The starting design is a helical minibinder of 92 residues, set against a carrier domain-containing protein from Actinomycetes.

Target sequence: MTEASWPERFEAVLRSLIPLLPADEPLAPDLKLQQAGLDSLATVNLLIELEDTFDITFPDEMLKASTVSTPAALWATLDGLIALSGDRSGRG

Starting binder sequence: SSSRSPKRRLKMALVLLYSFVENTDDPDKIKSLLEKAVDFIKDLADEVDDDEDKKLIKRILDRIEDLGDKFSKGTVDKDEALEIIAELIEEV

Co-folded model of the target and the binder:
């Protein structure tokens, strides 16, 4: 599929932490992020930057290696949290 | 500068450390994970002005440094390291 499954600002954050990925190469949904150079320190910085960018908080049970295994896995978790954050505004 | 609190950043670092250590049996990788956690927490301690937060962060840092030393010497194994990291998570 040529359709982006995530917003550009998500991809920009990931690319800032995977410097070896050429700018003109697509960010594959199944890219193994640790094999691409996302070490444990960069992972903490990634998740903090995503929390700031999308104004969400990752619950502790989602702070695990599987969550940050691929762009698709990470986006699936983040997308779900963004949806819940909108519902927690207290208007309902 | 990050908009997330130092305690949040510390908690994330410890929870991710636990998961990455849990997901490998390679002692060289575990040693590297512990060393990177020490580096992250040292930088965090230098950024923090609040006395109570700084005391907590430095106490956690001392415990992770000690764990890293014991693991490198072989006086603690992976399961014991995970137990210690879990205790530290509960302290944050």
């Amino acid at each position: 599929m040529t359709e982006a499954s995530w917003p550009e600002r998500f991809e920009a954050v990931l690319r800032s932490l995977i410097p070896l990925l050429p700018a003109d190469e697509p960010l594959a949904p199944d890219l193994k992020l640790q094999q691409a150079g996302l070490d444990s320190l960069a992972t903490v910085n990634l998740l903090i930057e995503l929390e700031d960018t999308f104004d969400i908080t990752f619950p502790d049970e989602m702070l695990k290696a599987s969550t940050v295994s691929t762009p698709a896995a990470l986006w699936a978790t983040l997308d779900g949290l963004i949806a819940l954050s909108g519902d927690r505004s207290g208007r309902g | 500068s990050s908009s997330r609190s130092p305690k949040r950043r510390l908690k994330m670092a410890l929870v991710l450390l636990y998961s990455f250590v849990e997901n490998t049996d390679d002692p060289d990788k575990i040693k590297s994970l512990l060393e990177k956690a020490v580096d992250f927490i040292k930088d965090l301690a230098d950024e923090v002005d609040d006395d109570e937060d700084k005391k907590l962060i430095k106490r956690i840092l001392d415990r992770i440094e000690d764990l890293g030393d014991k693991f490198s010497k072989g006086t603690v194994d992976k399961d014991e390291a995970l137990e210690i990291i879990a205790e530290l998570i509960e302290e944050v």

Every structure and every effect on binding described here is computed, not measured in an experiment.

The binder's first helix makes most of the interface. Its Met12, Val15, Leu16 and Phe20 cover a largely nonpolar patch that includes target Thr43, Val44, Leu47, Ile48, Leu63 and Ala65. At one edge, binder Arg4, Arg8 and Lys11 form salt bridges with an acidic rim made of target Glu51, Asp52 and Asp60. From the binder's second helix, Phe40 rests against target Leu41 and Val44. This sequence is the initial working design, to which edits are applied until a better design replaces it.

The first design carries V15W/S19Y/L33I. Binder Val15 lies against target Leu63, binder Ser19 touches target Lys64 and hydrogen-bonds to the backbone of target Ala65, and binder Leu33 grazes target Ser40. The combination is predicted to destabilize the complex and is dropped. The tryptophan finds no new partner, while the tyrosine touches target Ala65 without the hydrogen bond, a loss that may contribute.

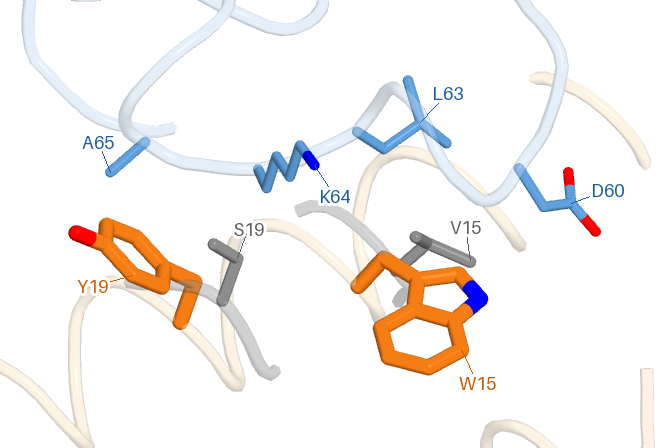
S19Y and V15W near target Asp60, Leu63, Lys64 and Ala65, with old side chains in gray, new ones in orange and target residues in blue. Each close-up shows one of several predicted models, with close polar atoms joined by dashes; a bond that most other predictions lack is treated as absent in the text.

S2R/M12F/S19K alters binder Ser19 again, along with Ser2, which skims target Ile48 and Asp52, and binder Met12, which sits among target Leu47, Ile48 and Leu63. It scores far below the working design. The binder can no longer be placed reliably, so there are no new contacts to read. A rigid ring may fit poorly where flexible methionine lay, but any of the edits could be responsible.

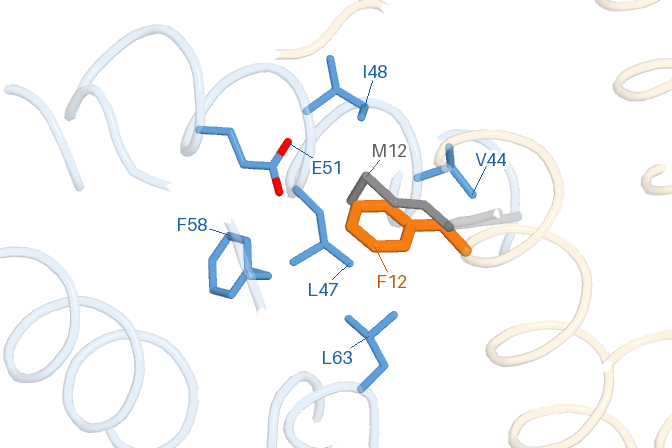
M12F among target Val44, Leu47, Ile48 and Leu63.

S5R changes a serine in the binder's opening loop that has no lasting contact with the target. The edit is predicted to be harmless, but offers no gain and is not kept. The new arginine pairs with target Glu51 and Asp52, while binder Arg4 lets go of target Glu51 and Ile48. One arginine seems simply to take over from the other.

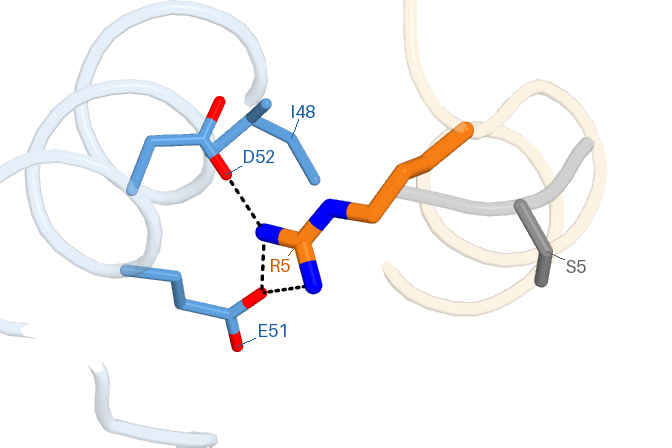
S5R beside target Ile48, Glu51 and Asp52.

R8L/L16I/F20L spans the binder's first helix. Arg8 bridges target Glu51 and Asp60, binder Leu16 contacts target Thr43, Val44, Leu63 and Lys64, and binder Phe20 covers the area around target Thr43 and Ala65. Together the edits are predicted to be very harmful. No dependable binding arrangement emerges, perhaps because salt bridges and nonpolar fit are disturbed at once.

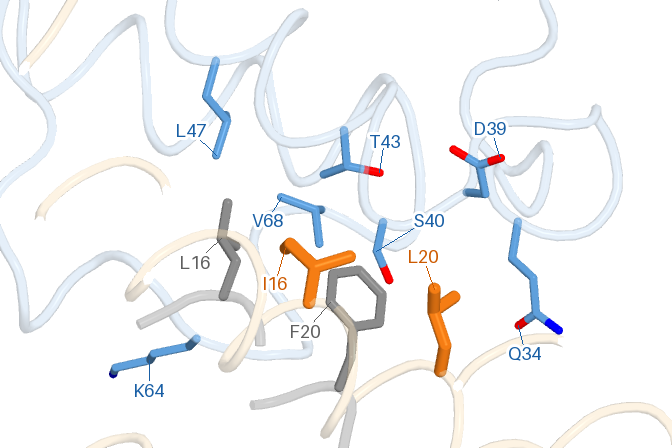
L16I and F20L with target residues including Ser40, Thr43, Leu47 and Lys64.

Next comes V15Y/K36D/I84S. Binder Val15 touches target Leu63, binder Lys36 pairs with target Asp39, and Ile84, in the binder's fourth helix, has no steady target partner. This design scores above the working design and replaces it. The tyrosine keeps the contact with target Leu63 and also lies against target Asp60, hydrogen-bonding to it. The aspartate gives up the salt bridge and only brushes target Ser40, and the serine makes no stable contact. The tyrosine's longer reach is a plausible benefit, but the edits' shares cannot be separated.

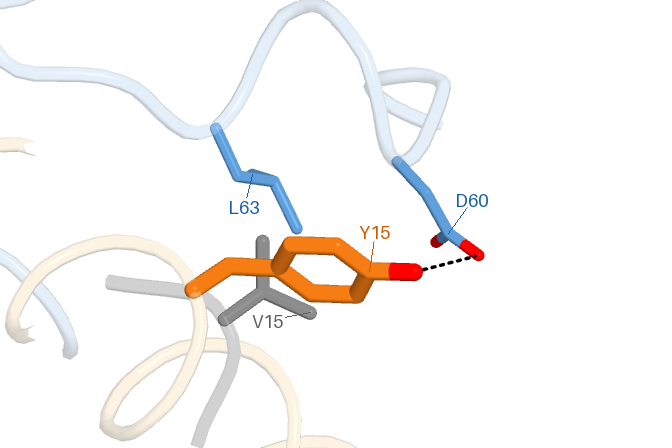
V15Y next to target Asp60 and Leu63.

D39F replaces the binder's own Asp39, a second-helix residue with no persistent target contact. It is predicted to stabilize the complex and is carried forward. The phenylalanine has no steady partner either, although binder Ser3 and Arg4 gain hydrogen bonds to target Asp52 and the backbone of target Glu51, respectively. Local contacts do not explain the gain; removing a negative charge from the binder may suit this acidic target.

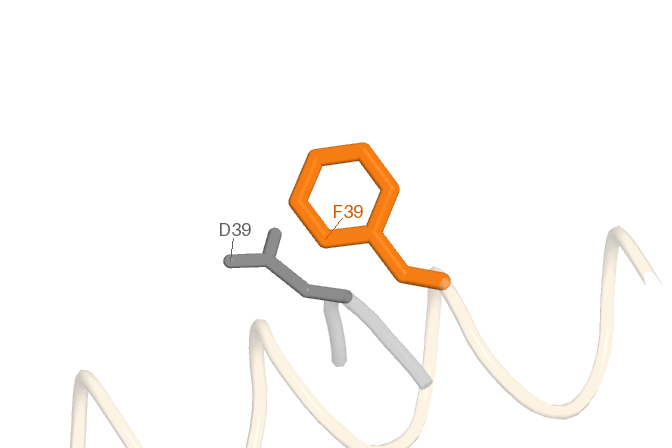
D39F on the binder, with no target residue close enough to be drawn.

In R4K/A13F/S19W, the outgoing arginine contacts target Ile48, Glu51, Asp52 and the backbone of Ile56. The alanine touches target Val44, and the serine bonds to target Ala65. The result falls far below the working design in predicted binding. Lysine holds none of the arginine's contacts, the phenylalanine still meets only target Val44, and the tryptophan loses the serine's hydrogen bond. Charge alone may not replace arginine's broad hydrogen-bonding group, though both new rings are also suspects.

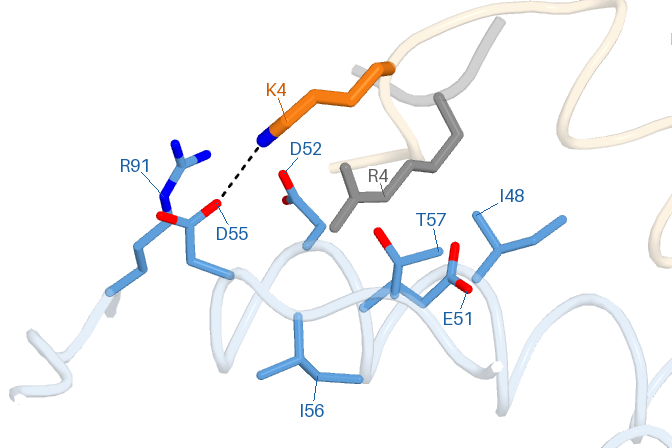
R4K with target residues including Ile48, Glu51, Asp52 and Ile56.

R8K/S19M/L33Q exchanges the arginine that bridges target Glu51 and Asp60, the serine bonded to target Ala65, and the leucine at the fringe of target Ser40. A large destabilization of the complex is predicted. Lysine keeps the bridge to target Asp60 but not to Glu51, and methionine trades the backbone hydrogen bond for wider contact with target Lys64, Ala65 and Val68. Glutamine settles against target Ser40. The added surface apparently fails to repay the lost polar interactions.

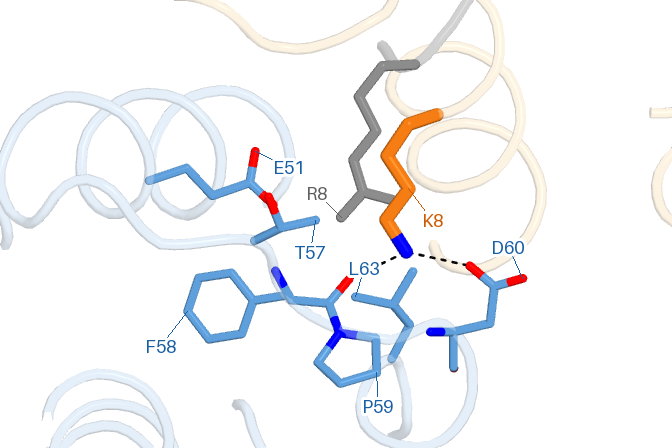
R8K near target Glu51, Thr57, Phe58 and Asp60.

M12I acts alone at the center of the interface, where the methionine now contacts target Val44, Leu47, Ile48 and Leu63. The design scores far above the working design and takes its place. Isoleucine keeps all of these partners except target Leu47. Meanwhile, binder Phe39 reaches target Leu41, binder Phe40 reaches target Ile48, and binder Arg4 pairs with target Asp55. The shorter, branched side chain probably lets both helices seat more snugly, and it has less flexibility to lose on binding.

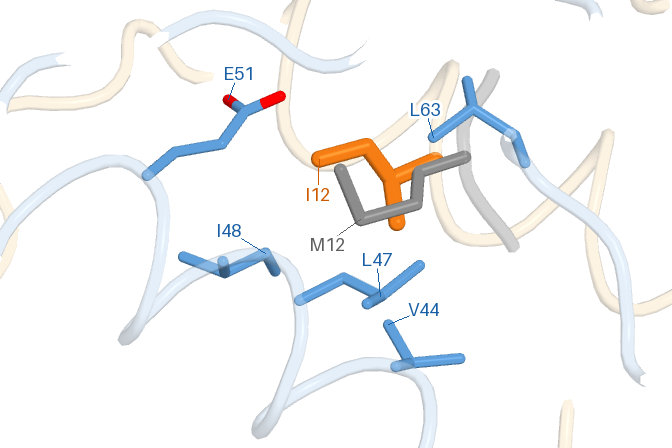
M12I among target Val44, Leu47, Ile48 and Leu63.

K11Q removes the charge from binder Lys11, by now only in glancing contact with target Asp60. Predicted binding is essentially unchanged, and the lysine stays. Glutamine makes no lasting contact, which suggests that this position contributes little.

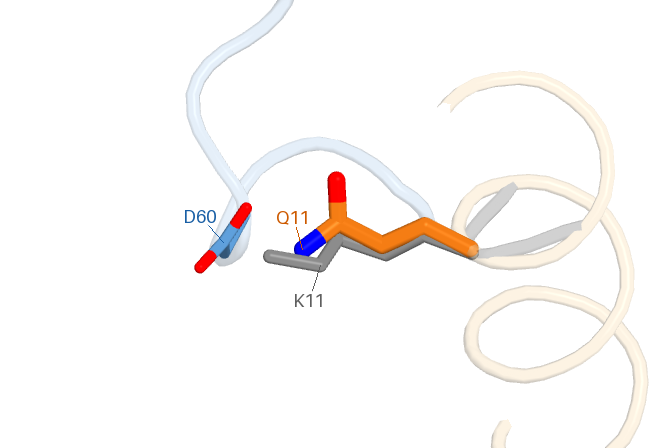
K11Q beside target Asp60.

S3K replaces a binder loop serine that hydrogen-bonds to target Asp52 through both backbone and side chain. It scores level with the working design and is not adopted. The backbone bond survives, so the serine's hydroxyl appears dispensable, or else the added positive charge offsets its loss.

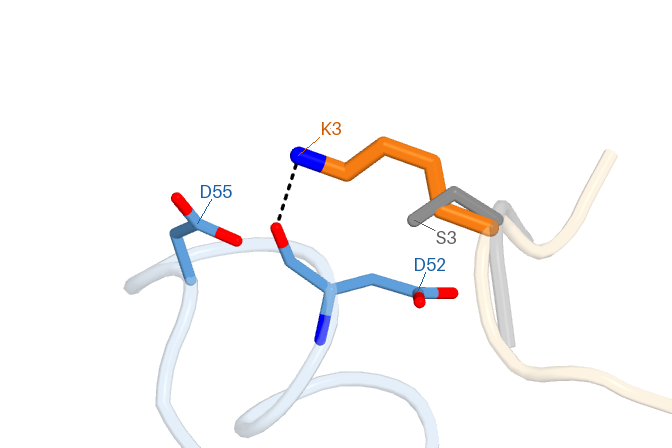
S3K near target Asp52 and Asp55.

Y15K removes the binder tyrosine that lies across target Asp60 and Leu63 and hydrogen-bonds to the former. The edit is predicted to be harmless, and the working design stands. Lysine touches both residues without that bond, while binder Lys11 forms a salbridge-like ion pair with target Asp60. A long side chain covering this spot may be enough.

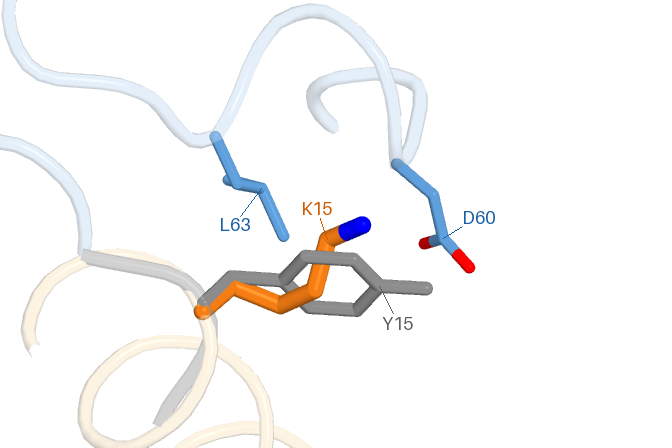
Y15K next to target Asp60 and Leu63.

I12Y puts an aromatic ring where the binder's isoleucine nestles among target Val44, Ile48 and Leu63. It is predicted to destabilize the complex severely. Tyrosine adds contact with target Leu47 and a hydrogen bond to target Glu51, yet binder Arg4 and Arg8 lose their respective bridges to target Asp55 and Asp60, and binder Ser3 loses its backbone bond. The bulky ring likely shifts the binder away from the acidic rim, so a residue can gain contacts at the expense of the whole interface.

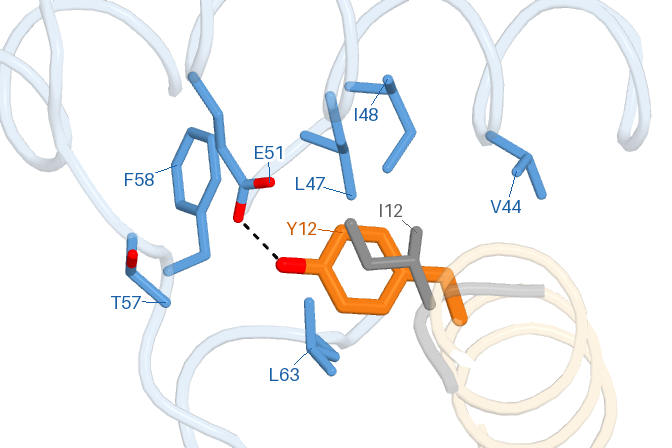
I12Y among target Val44, Leu47, Ile48, Glu51 and Leu63.

R4A trims the binder arginine that leans on target Ile48, pairs with target Glu51 and Asp55, and bonds to the backbone of target Ile56. This design scores below the working design. Alanine retains only a faint contact with target Ile48, supporting the view that the arginine anchors the loop.

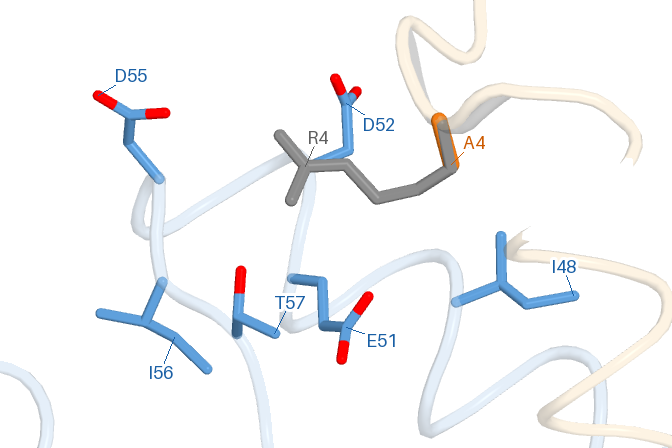
R4A near target Ile48, Glu51, Asp55 and Ile56.

Y15F/L33F/F39A edits the tyrosine bonded to target Asp60, the leucine grazing target Ser40, and the phenylalanine on target Leu41. The set is predicted to be neutral and is not retained. Binder Phe15 still covers target Asp60 and Leu63, binder Phe33 meets target Ser40, and the alanine has no steady contact. Gains and losses may cancel, or the earlier benefit of D39F may owe more to removing aspartate than to adding a ring.

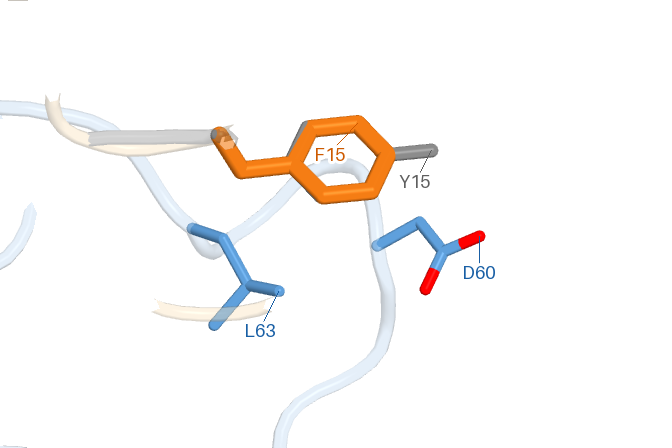
Y15F beside target Asp60 and Leu63.

A13L enlarges the binder alanine that touches target Val44. It scores about the same as the working design, which keeps alanine. Leucine meets the same valine, while binder Phe39 loses touch with target Leu41. There seems to be room for a larger side chain but little to gain from it.

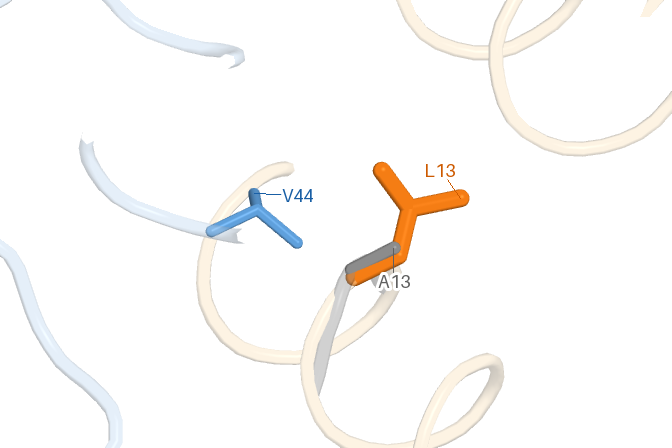
A13L next to target Val44.

A13F/N23R/D36K changes that alanine together with binder Asn23, which skims target Ala65, and binder Asp36, which now hydrogen-bonds to target Ser40. The combination is predicted to be strongly harmful. Phenylalanine stays on target Val44 and arginine reaches target Ala65, but lysine finds no stable partner, and the binder's opening loop loses part of its hold on the acidic rim. Both designs containing A13F fare badly, hinting that the ring displaces the helix, although neither isolates it.

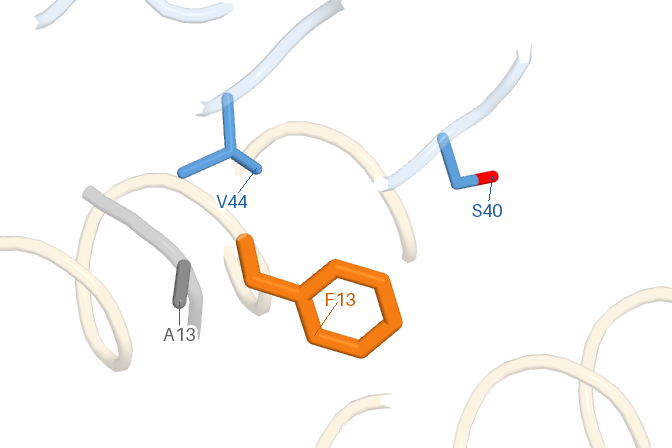
A13F near target Ser40 and Val44.

R8H replaces the binder arginine that bridges target Glu51 and Asp60 and bonds to the backbone of target Phe58. The design scores on a par with the working design, and arginine is kept. Histidine touches and hydrogen-bonds to target Glu51, while binder Lys11 takes up the bridge to target Asp60 and binder Arg4 bonds to target Thr57. These neighbors probably compensate for the lost interactions.

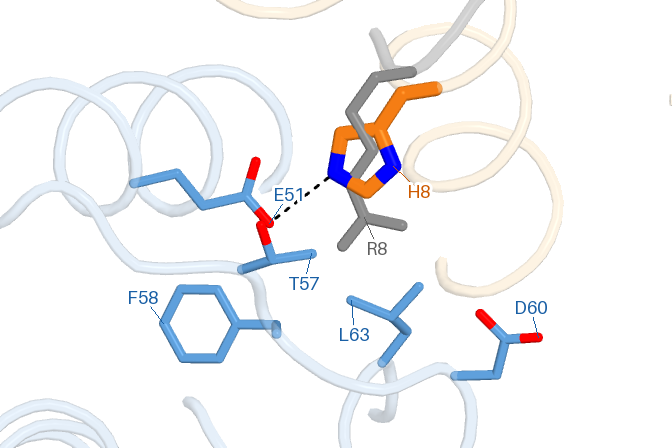
R8H with target Glu51, Thr57, Phe58 and Asp60.

The best design overall is the working design established by M12I. It carries M12I/V15Y/K36D/D39F/I84S and scores far above the start, with a confidently predicted interface.

Final binder sequence: SSSRSPKRRLKIALYLLYSFVENTDDPDKIKSLLEDAVFFIKDLADEVDDDEDKKLIKRILDRIEDLGDKFSKGTVDKDEALESIAELIEEV

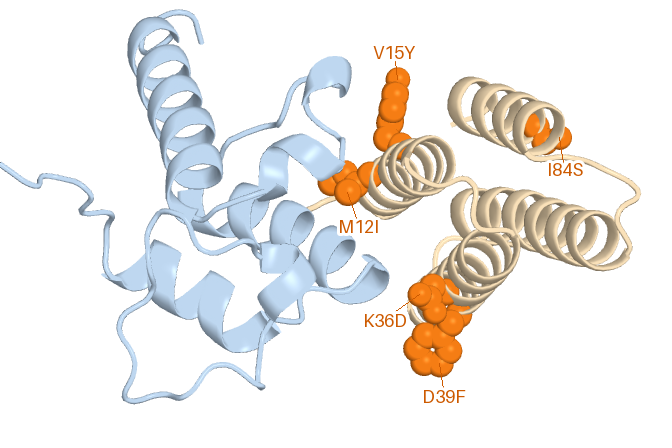
The whole final complex, with the target in pale blue, the binder in pale orange and side chains that differ from the start as orange spheres.

Against this target, the predictions favor a closely fitted nonpolar center with polar anchors at its edges. The clearest preference is for compact, branched isoleucine at binder position 12, facing target Val44, Ile48 and Leu63. Binder Leu16, Phe20 and Phe40 complete the nonpolar face, though none is tested alone. At the acidic rim, the predictions favor arginine at binder position 4 and accept arginine or histidine at position 8. Binder position 15 accommodates tyrosine, lysine and probably phenylalanine, position 13 takes alanine or leucine, and position 39 does better with phenylalanine than with aspartate.

The edits to avoid are those that put a large ring at binder position 12 or strip away its Arg4. Phenylalanine at position 13 and large replacements for binder Ser19 also deserve caution: they appear only alongside other edits, but always in designs predicted to bind less well. A small hydrogen-bonding side chain at position 19, able to reach the backbone of target Ala65, remains the safer choice.